# Fitting a small helical binder to a bacterial protein

A binder has to persuade a protein surface to give up its water. Burying greasy side chains helps, but any charge or polar group buried with them needs a new partner. The site here, on a putative conserved small protein from Congregibacter, mixes aromatic and aliphatic side chains with acidic ones and glycine-containing loops, so both demands apply.

The target sequence is: MADSPEREQRRADFLAQTARIPFAELQRYFAAGRLVLVSDDLDLIEVAVQLSEDNAPQFEAWLQDGLLGGVSDELATRWLVDEGMLWAVVADPWVLVQLRDAGAGAAAPDV

The starting binder, 70 residues long, is: SGKFLYEYFIREGIKKLKKYVKENPDKKEKIVKAYKKLKKEGDLEKLVEFLASIGGEALEEAIEEVLKNQ

Backbone model:
Amino acid sequence: MADSPEREQRRADFLAQTARIPFAELQRYFAAGRLVLVSDDLDLIEVAVQLSEDNAPQFEAWLQDGLLGGVSDELATRWLVDEGMLWAVVADPWVLVQLRDAGAGAAAPDV
Amino acid sequence: SGKFLYEYFIREGIKKLKKYVKENPDKKEKIVKAYKKLKKEGDLEKLVEFLASIGGEALEEAIEEVLKNQ
Repeated sequence: MADSPEREQRRADFLAQTARIPFAELQRYFAAGRLVLVSDDLDLIEVAVQLSEDNAPQFEAWLQDGLLGGVSDELATRWLVDEGMLWAVVADPWVLVQLRDAGAGAAAPDV
Repeated sequence: SGKFLYEYFIREGIKKLKKYVKENPDKKEKIVKAYKKLKKEGDLEKLVEFLASIGGEALEEAIEEVLKNQ
């Protein structure tokens, strides 16, 4: 069943703003406690859509299952040292981030 | 939007606070004082930001900011 036109537009808007960005550029959001780490098992854009629709039951389930969560100090330190890259999308006031091959772009086989 | 994320991060932040003060008893009094002040004020954004600072380089500055706003 197709989504509503409004939801399809929100999905397109989130997709257009999704960026591959070094964690160093996200430090202010980390410091403010606004980063949400999204498991590679989830579709980052769908998570953004569900957050924009304020779907608390879905988010509570994802948090309980460990598919979403905060960024630990240990992980943040590792990403600074490793110059880690993340996919990021803003769902104000939150910033959703996901690894899903963001760090592999420099090594991608592209001729 | 995302009020439920504030509740989640506050709950996780409290776990982090408890662990940090157990490991750093010399800092406990100021941290707990700052936490209680922010909790009484009811500003969820500031509370999440303060809890996020625990264990990091910005902790002492965050404590000072909270306790000097009287």

Every structure and outcome below is a prediction, with no laboratory measurement behind it.

At the start, the binder's first helix lays Phe4, Leu5, Tyr6, Tyr8 and Phe9 on the target, and its Lys16 pairs with target Asp73. Its third helix meets target Ala32, Gly33 and Arg34. Each step makes several swaps in the binder and is compared with the best design so far.

## Step 1

Swapping Gly2 to Ser and Lys18 to Glu is predicted to strengthen binding, and both are kept. Ser2, in the opening loop, preserves glycine's backbone hydrogen bond to target Asp54, and also packs against and hydrogen-bonds to target Trp94. Position 18 has no lasting contact either way, making serine the likelier contributor.

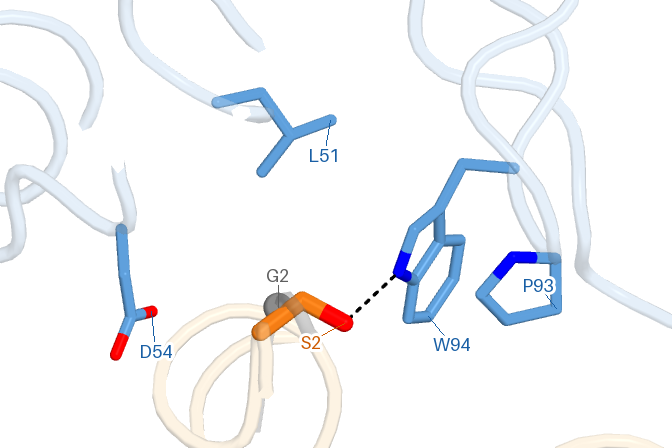
Gly2 to Ser near target Asp54 and Trp94, with the old side chain gray, the new one orange and target residues blue. In every panel, a dashed line is a polar contact in that particular model; the discussion ignores those that don't recur across predictions.

## Step 2

With Ser1 to Asp, Leu5 to Ala and Glu49 to Ile, predicted affinity is much lower. No reliable binding arrangement emerges. Leu5 had rested on target Leu51, Phe59 and Trp94, and alanine may be too short to fill that space, though the other swaps could share the blame.

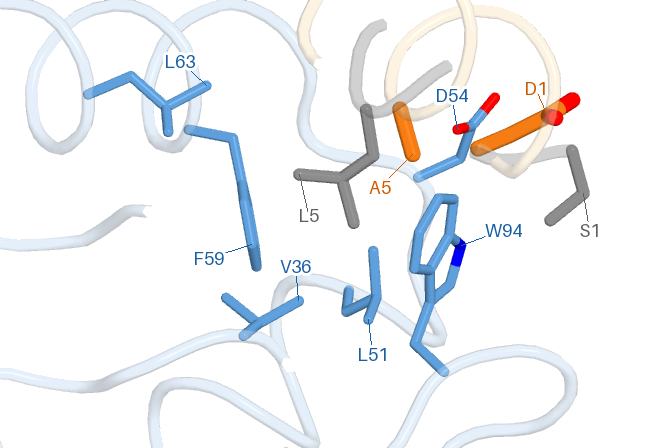
Leu5 to Ala and Ser1 to Asp, overlaid on the earlier pose near target Leu51, Asp54, Phe59 and Trp94.

## Step 3

The pair Phe9 to Gln and Asp26 to Glu is disfavored by the calculation. Phe9 covered target Val36, Gly69, Gly70 and Trp94. Glutamine keeps only Trp94 and adds a hydrogen bond to the backbone of target Gly33, apparently a poor trade in this setting. Position 26, in the second helix, stays off the interface.

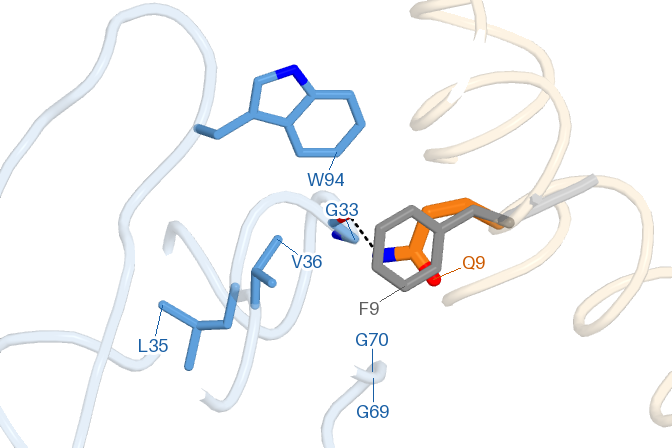
Phe9 to Gln among target Gly33, Val36, Gly69, Gly70 and Trp94.

## Step 4

Phe4 to Asp with Glu49 to Tyr is predicted to weaken binding greatly. A ring that lay across target Leu51, Asp54, Ala56 and Phe59 becomes a negative charge near target Glu60, probably adding repulsion to lost burial. Tyr49 still touches target Ala32, but binder Glu45 loses its salt bridge to Arg34.

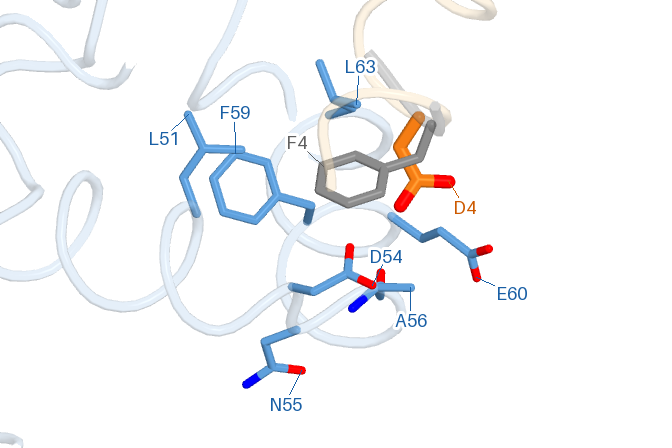
Phe4 to Asp near target Leu51, Ala56, Phe59 and Glu60.

## Step 5

After Tyr8 to Phe and Glu45 to Arg, predicted affinity is lower. Phe8 meets target Leu63 and Gly69 just as tyrosine did. The likelier cost is in the third helix, where a salt bridge to target Arg34 gives way to two neighboring positive charges.

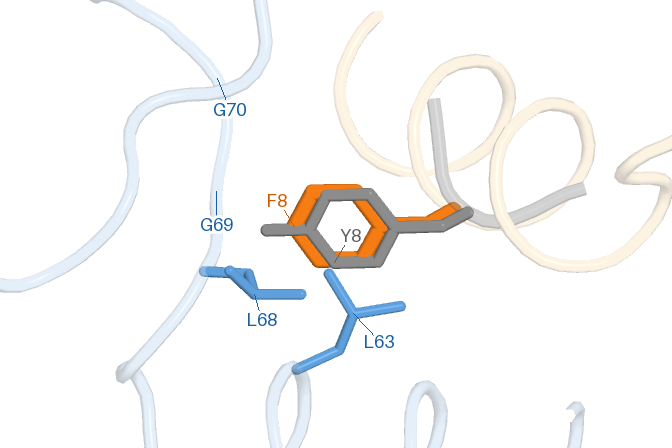
Tyr8 to Phe beside target Leu63 and Gly69.

## Step 6

Leu5 to Glu plus Glu45 to Lys is strongly disfavored by the calculation. The complex cannot be modelled with confidence. In the earlier arrangement, glutamate would bring a charge among target Leu51, Phe59 and Trp94, while lysine would face the like charge of Arg34. Either could be costly.

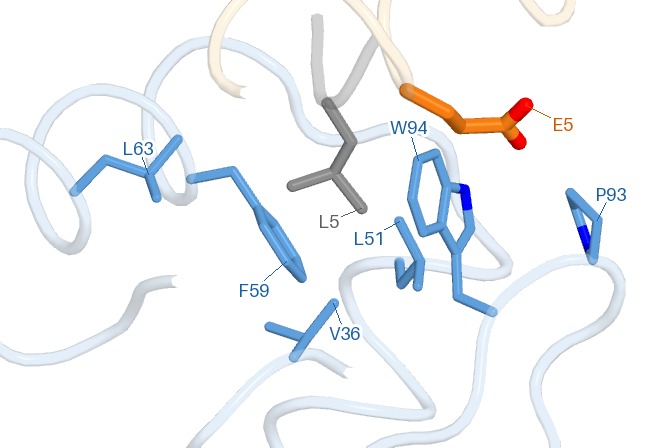
Leu5 to Glu, overlaid on the earlier pose among target Leu51, Phe59 and Trp94.

## Step 7

With Ile31 to Val and Gly56 to Trp, predicted affinity is higher, and both swaps carry forward. Gly56, in a loop, only grazed target Asp73. Tryptophan lies against target Phe30, Asp73 and Ala76 and hydrogen-bonds to Asp73. Its broad ring and NH donor plausibly suit this partly greasy, partly acidic patch. Position 31 makes no persistent contact.

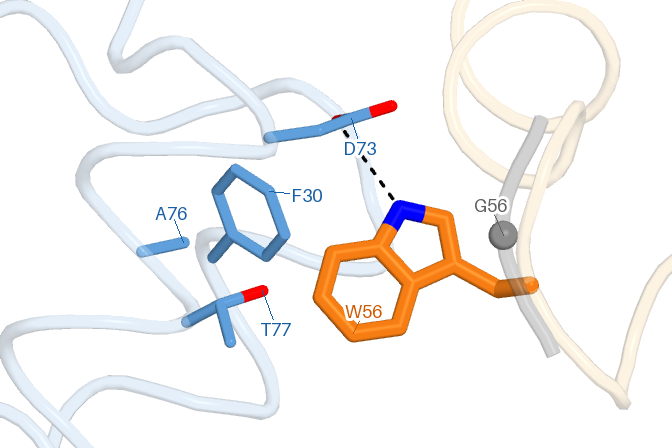
Gly56 to Trp near target Phe30, Asp73 and Ala76.

## Step 8

Together, Phe4 to Tyr and Phe9 to Val are predicted to weaken binding sharply. Tyr4 keeps target Ala56 and Phe59 but leaves Leu51 and Asp54, and the shorter Val9 reaches only Trp94. Binder Ser2 also loses its backbone bond to Asp54, suggesting that the start of the helix sits differently.

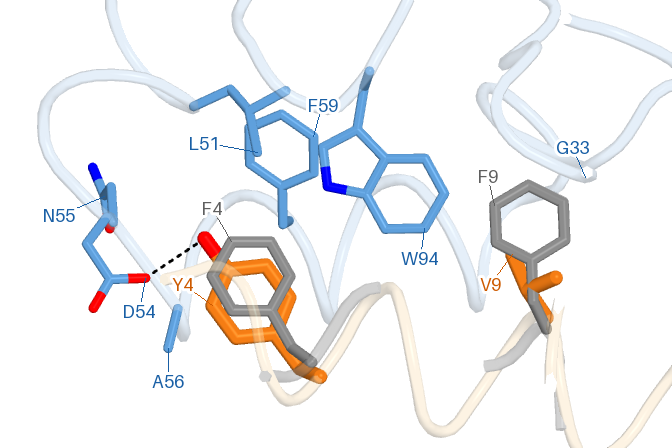
Phe4 to Tyr and Phe9 to Val near target Leu51, Ala56, Phe59 and Trp94.

## Step 9

The calculation heavily disfavors Ser2 to Val, Phe9 to Tyr and Trp56 to Tyr. The binder's placement becomes uncertain. Valine lacks the hydroxyl available to bond with target Trp94, and both aromatic swaps alter existing contacts, so the cause cannot be singled out.

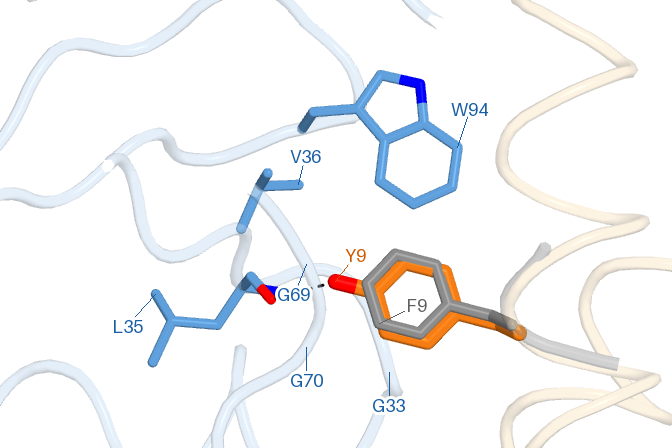
Phe9 to Tyr with target Val36, Gly70 and Trp94.

## Step 10

Trp56 to Ser with Ile63 to Ala gives a lower predicted affinity. Serine keeps none of tryptophan's contacts with target Phe30, Asp73 and Ala76, and binder Lys16 loses its salt bridge to Asp73. This suggests the large ring helps secure that region, although trimming Ile63, away from the interface in the fourth helix, could affect the fold.

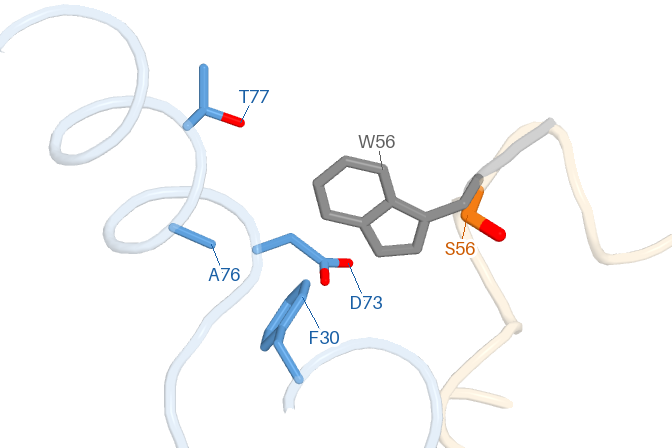
Trp56 to Ser near target Phe30, Asp73 and Ala76.

## Step 11

Leu5 to Trp and Ile54 to Leu are predicted to weaken binding. Trp5 extends beyond target Leu51 and Trp94 to Val36, Phe59, Leu63 and Leu68. However, binder Phe4 shifts off Leu51 and Asp54, and Ser2 loses its backbone bond. The bulky ring seems to gain contacts at its neighbors' expense. Loop position 54 only brushes target Asp73 in either form.

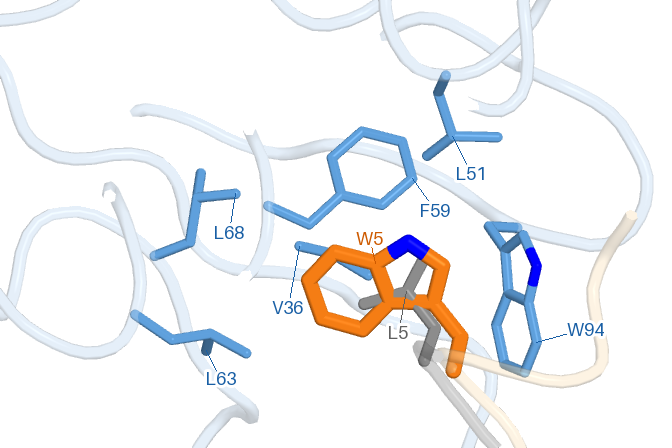
Leu5 to Trp among target Val36, Leu51, Phe59, Leu63, Leu68 and Trp94.

## Step 12

For Phe4 to Leu, Tyr6 to Leu and Glu45 to Pro, predicted affinity is lower. Leu6 still meets target Trp94, but Leu4 touches only Ala56 and Glu60, giving up Leu51, Asp54 and Phe59. Proline removes the salt bridge to target Arg34, and binder Ser2's backbone bond disappears. Several losses may add up.

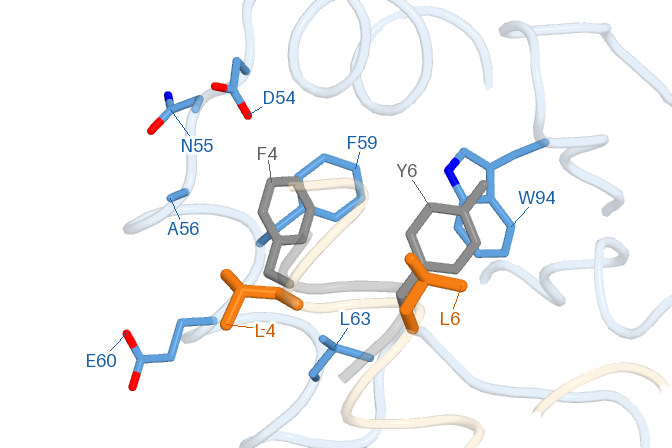
Phe4 to Leu and Tyr6 to Leu near target Ala56, Phe59, Glu60 and Trp94.

## Step 13

Changing Glu45 to Trp and Glu49 to Phe is predicted to weaken binding severely. Trp45 lies against target Arg34 without the former salt bridge, while Phe49 adds Ala31 to the existing Ala32 contact. The extra hydrophobic surface apparently fails to compensate, though these contacts hardly explain so large a drop.

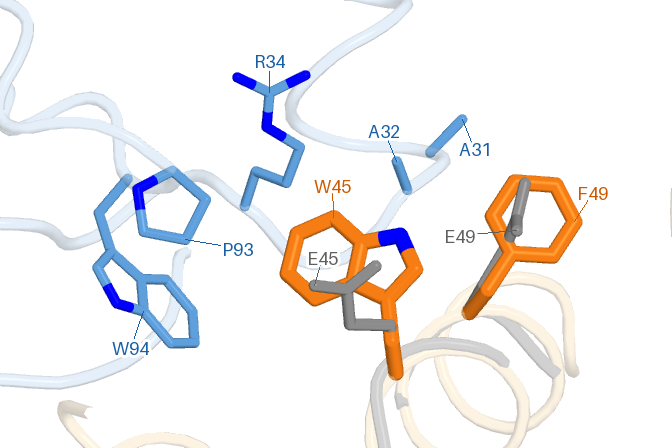
Glu45 to Trp and Glu49 to Phe near target Ala31, Ala32 and Arg34.

## Step 14

The combination of Phe9 to Gln, Glu49 to Lys and Ala58 to Ser is favored by the calculation and becomes the best design so far. Gln9 gives up target Val36 and Gly70, keeps Trp94 and bonds to the Gly33 backbone, while binder Leu5 picks up Val36 and Lys16 packs against Asp73. Lys49 still touches target Ala32, and its charge may suit this acidic protein. Ser58 has no stable contact.

The same glutamine was part of a disfavored pair in step 3. Both its companions and the parent design differ here, so it cannot take the credit alone.

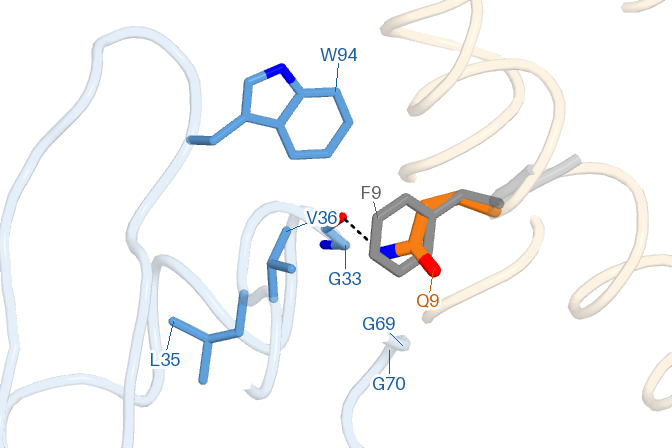
Phe9 to Gln beside target Gly33, Val36 and Trp94.

## Step 15

Leu5 to Met with Val48 to Glu leaves predicted affinity far lower. No dependable pose is found. Flexible methionine may fit target Val36, Leu51, Phe59 and Trp94 less well than branched leucine, or glutamate may be unwelcome where valine rested on target Gly33.

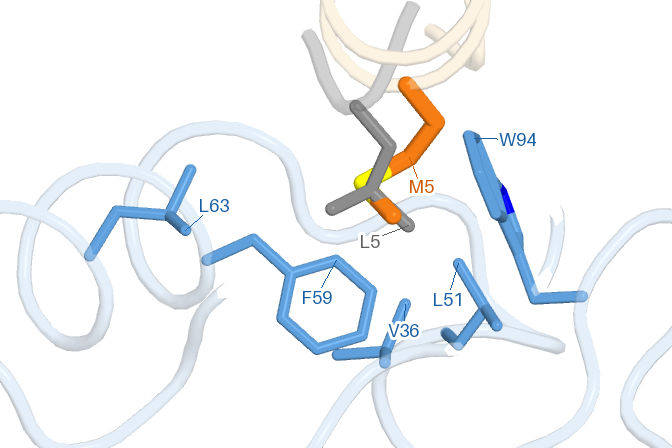
Leu5 to Met with target Val36, Leu51, Phe59 and Trp94.

## Step 16

Leu5 to Phe, Tyr6 to Lys and Lys19 to Ala are strongly disfavored by the calculation. The modelled placement is unreliable. Lys19 had little contact with target Glu74, so suspicion falls more on positions 5 and 6, which both packed against target Trp94.

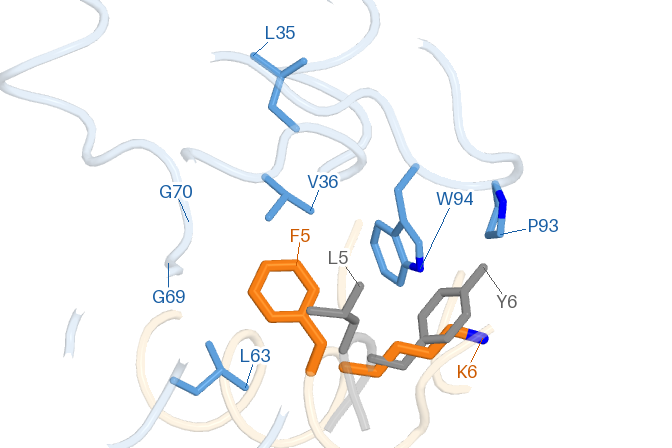
Leu5 to Phe and Tyr6 to Lys with target Val36, Leu63 and Trp94.

## Step 17

Predicted affinity is much lower with Tyr6 to His and Ala52 to Ile. His6 retains target Trp94. In the third helix, Ile52 presses on target Phe30 and Ala31, which alanine only skimmed. Meanwhile, binder Phe4 leaves Leu51 and Phe59, and Ser2 loses its backbone bond. The added bulk may lever the binder out of position.

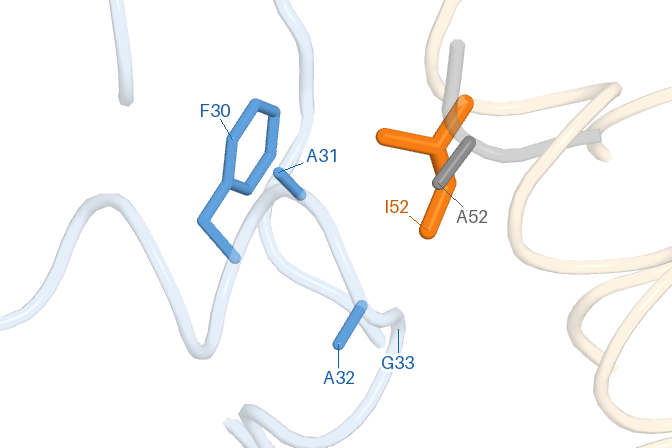
Ala52 to Ile beside target Phe30, Ala31, Ala32 and Gly33.

## Step 18

Lys16 to Leu and Trp56 to Phe are predicted to weaken binding drastically. The binder finds no convincing position. Both original residues made polar bonds to target Asp73, and neither new side chain can, which may leave that charge without a partner.

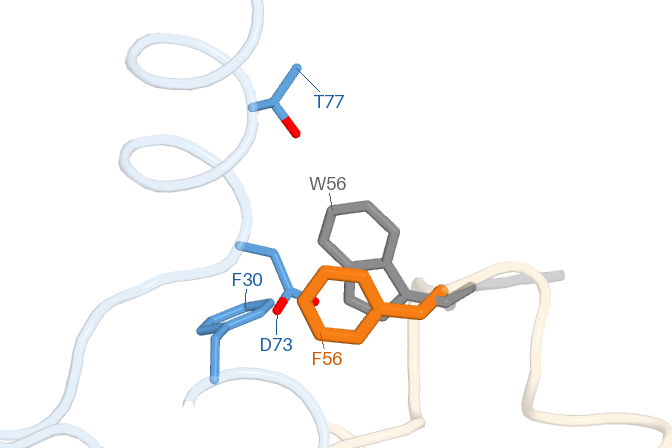
Trp56 to Phe, overlaid on the earlier pose near target Phe30 and Asp73.

## Step 19

The calculation strongly disfavors Val48 to His with Trp56 to Glu. No trustworthy pose results. Glutamate would replace the ring on target Phe30 with a negative charge beside Asp73, and histidine might crowd target Gly33.

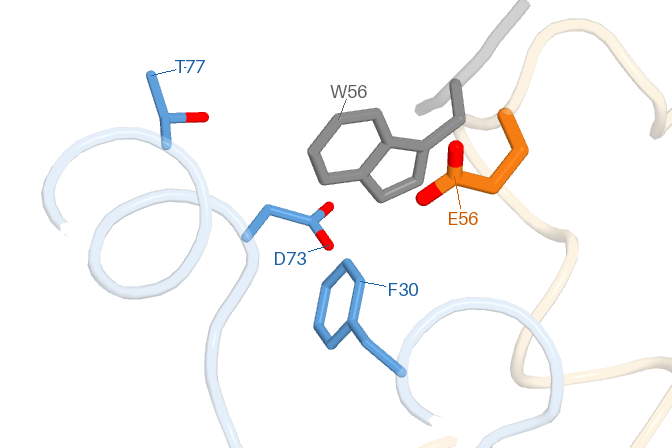
Trp56 to Glu with target Phe30, Asp73 and Thr77.

## What this target wants

The best design overall comes from step 14 and includes the swaps from steps 1 and 7. Its interface is modelled confidently, and its predicted affinity is much higher than at the start.

Its sequence is: SSKFLYEYQIREGIKKLEKYVKENPDKKEKVVKAYKKLKKEGDLEKLVKFLASIGWESLEEAIEEVLKNQ

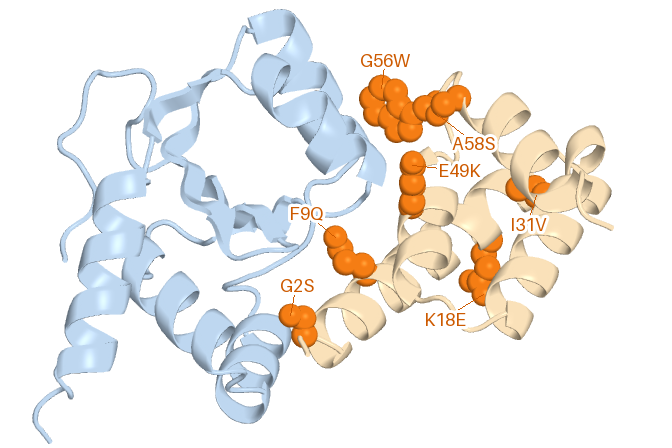
The final complex, with the target pale blue, the binder pale orange and side chains that differ from the start as orange spheres.

No swap was tested alone, so these preferences are inferences. The predictions favor a closely fitted hydrophobic center: binder Phe4 and Leu5 against target Leu51 and Phe59, flanked by Tyr6 on Trp94 and Tyr8 on Leu63. Around it they favor well-placed polar groups, with binder Ser2 bonding to Asp54 and Trp94, and Gln9, in the right company, to Gly33. Target Asp73 is best served by binder Lys16 and Trp56, whose ring also covers Phe30.

Along the binder's third helix, the predictions favor compact Val48 and Ala52, with lysine accepted at 49. They argue against charges at positions 4 and 5, resizing Leu5, replacing Trp56, bulk at 52, and a positive charge at 45 facing target Arg34.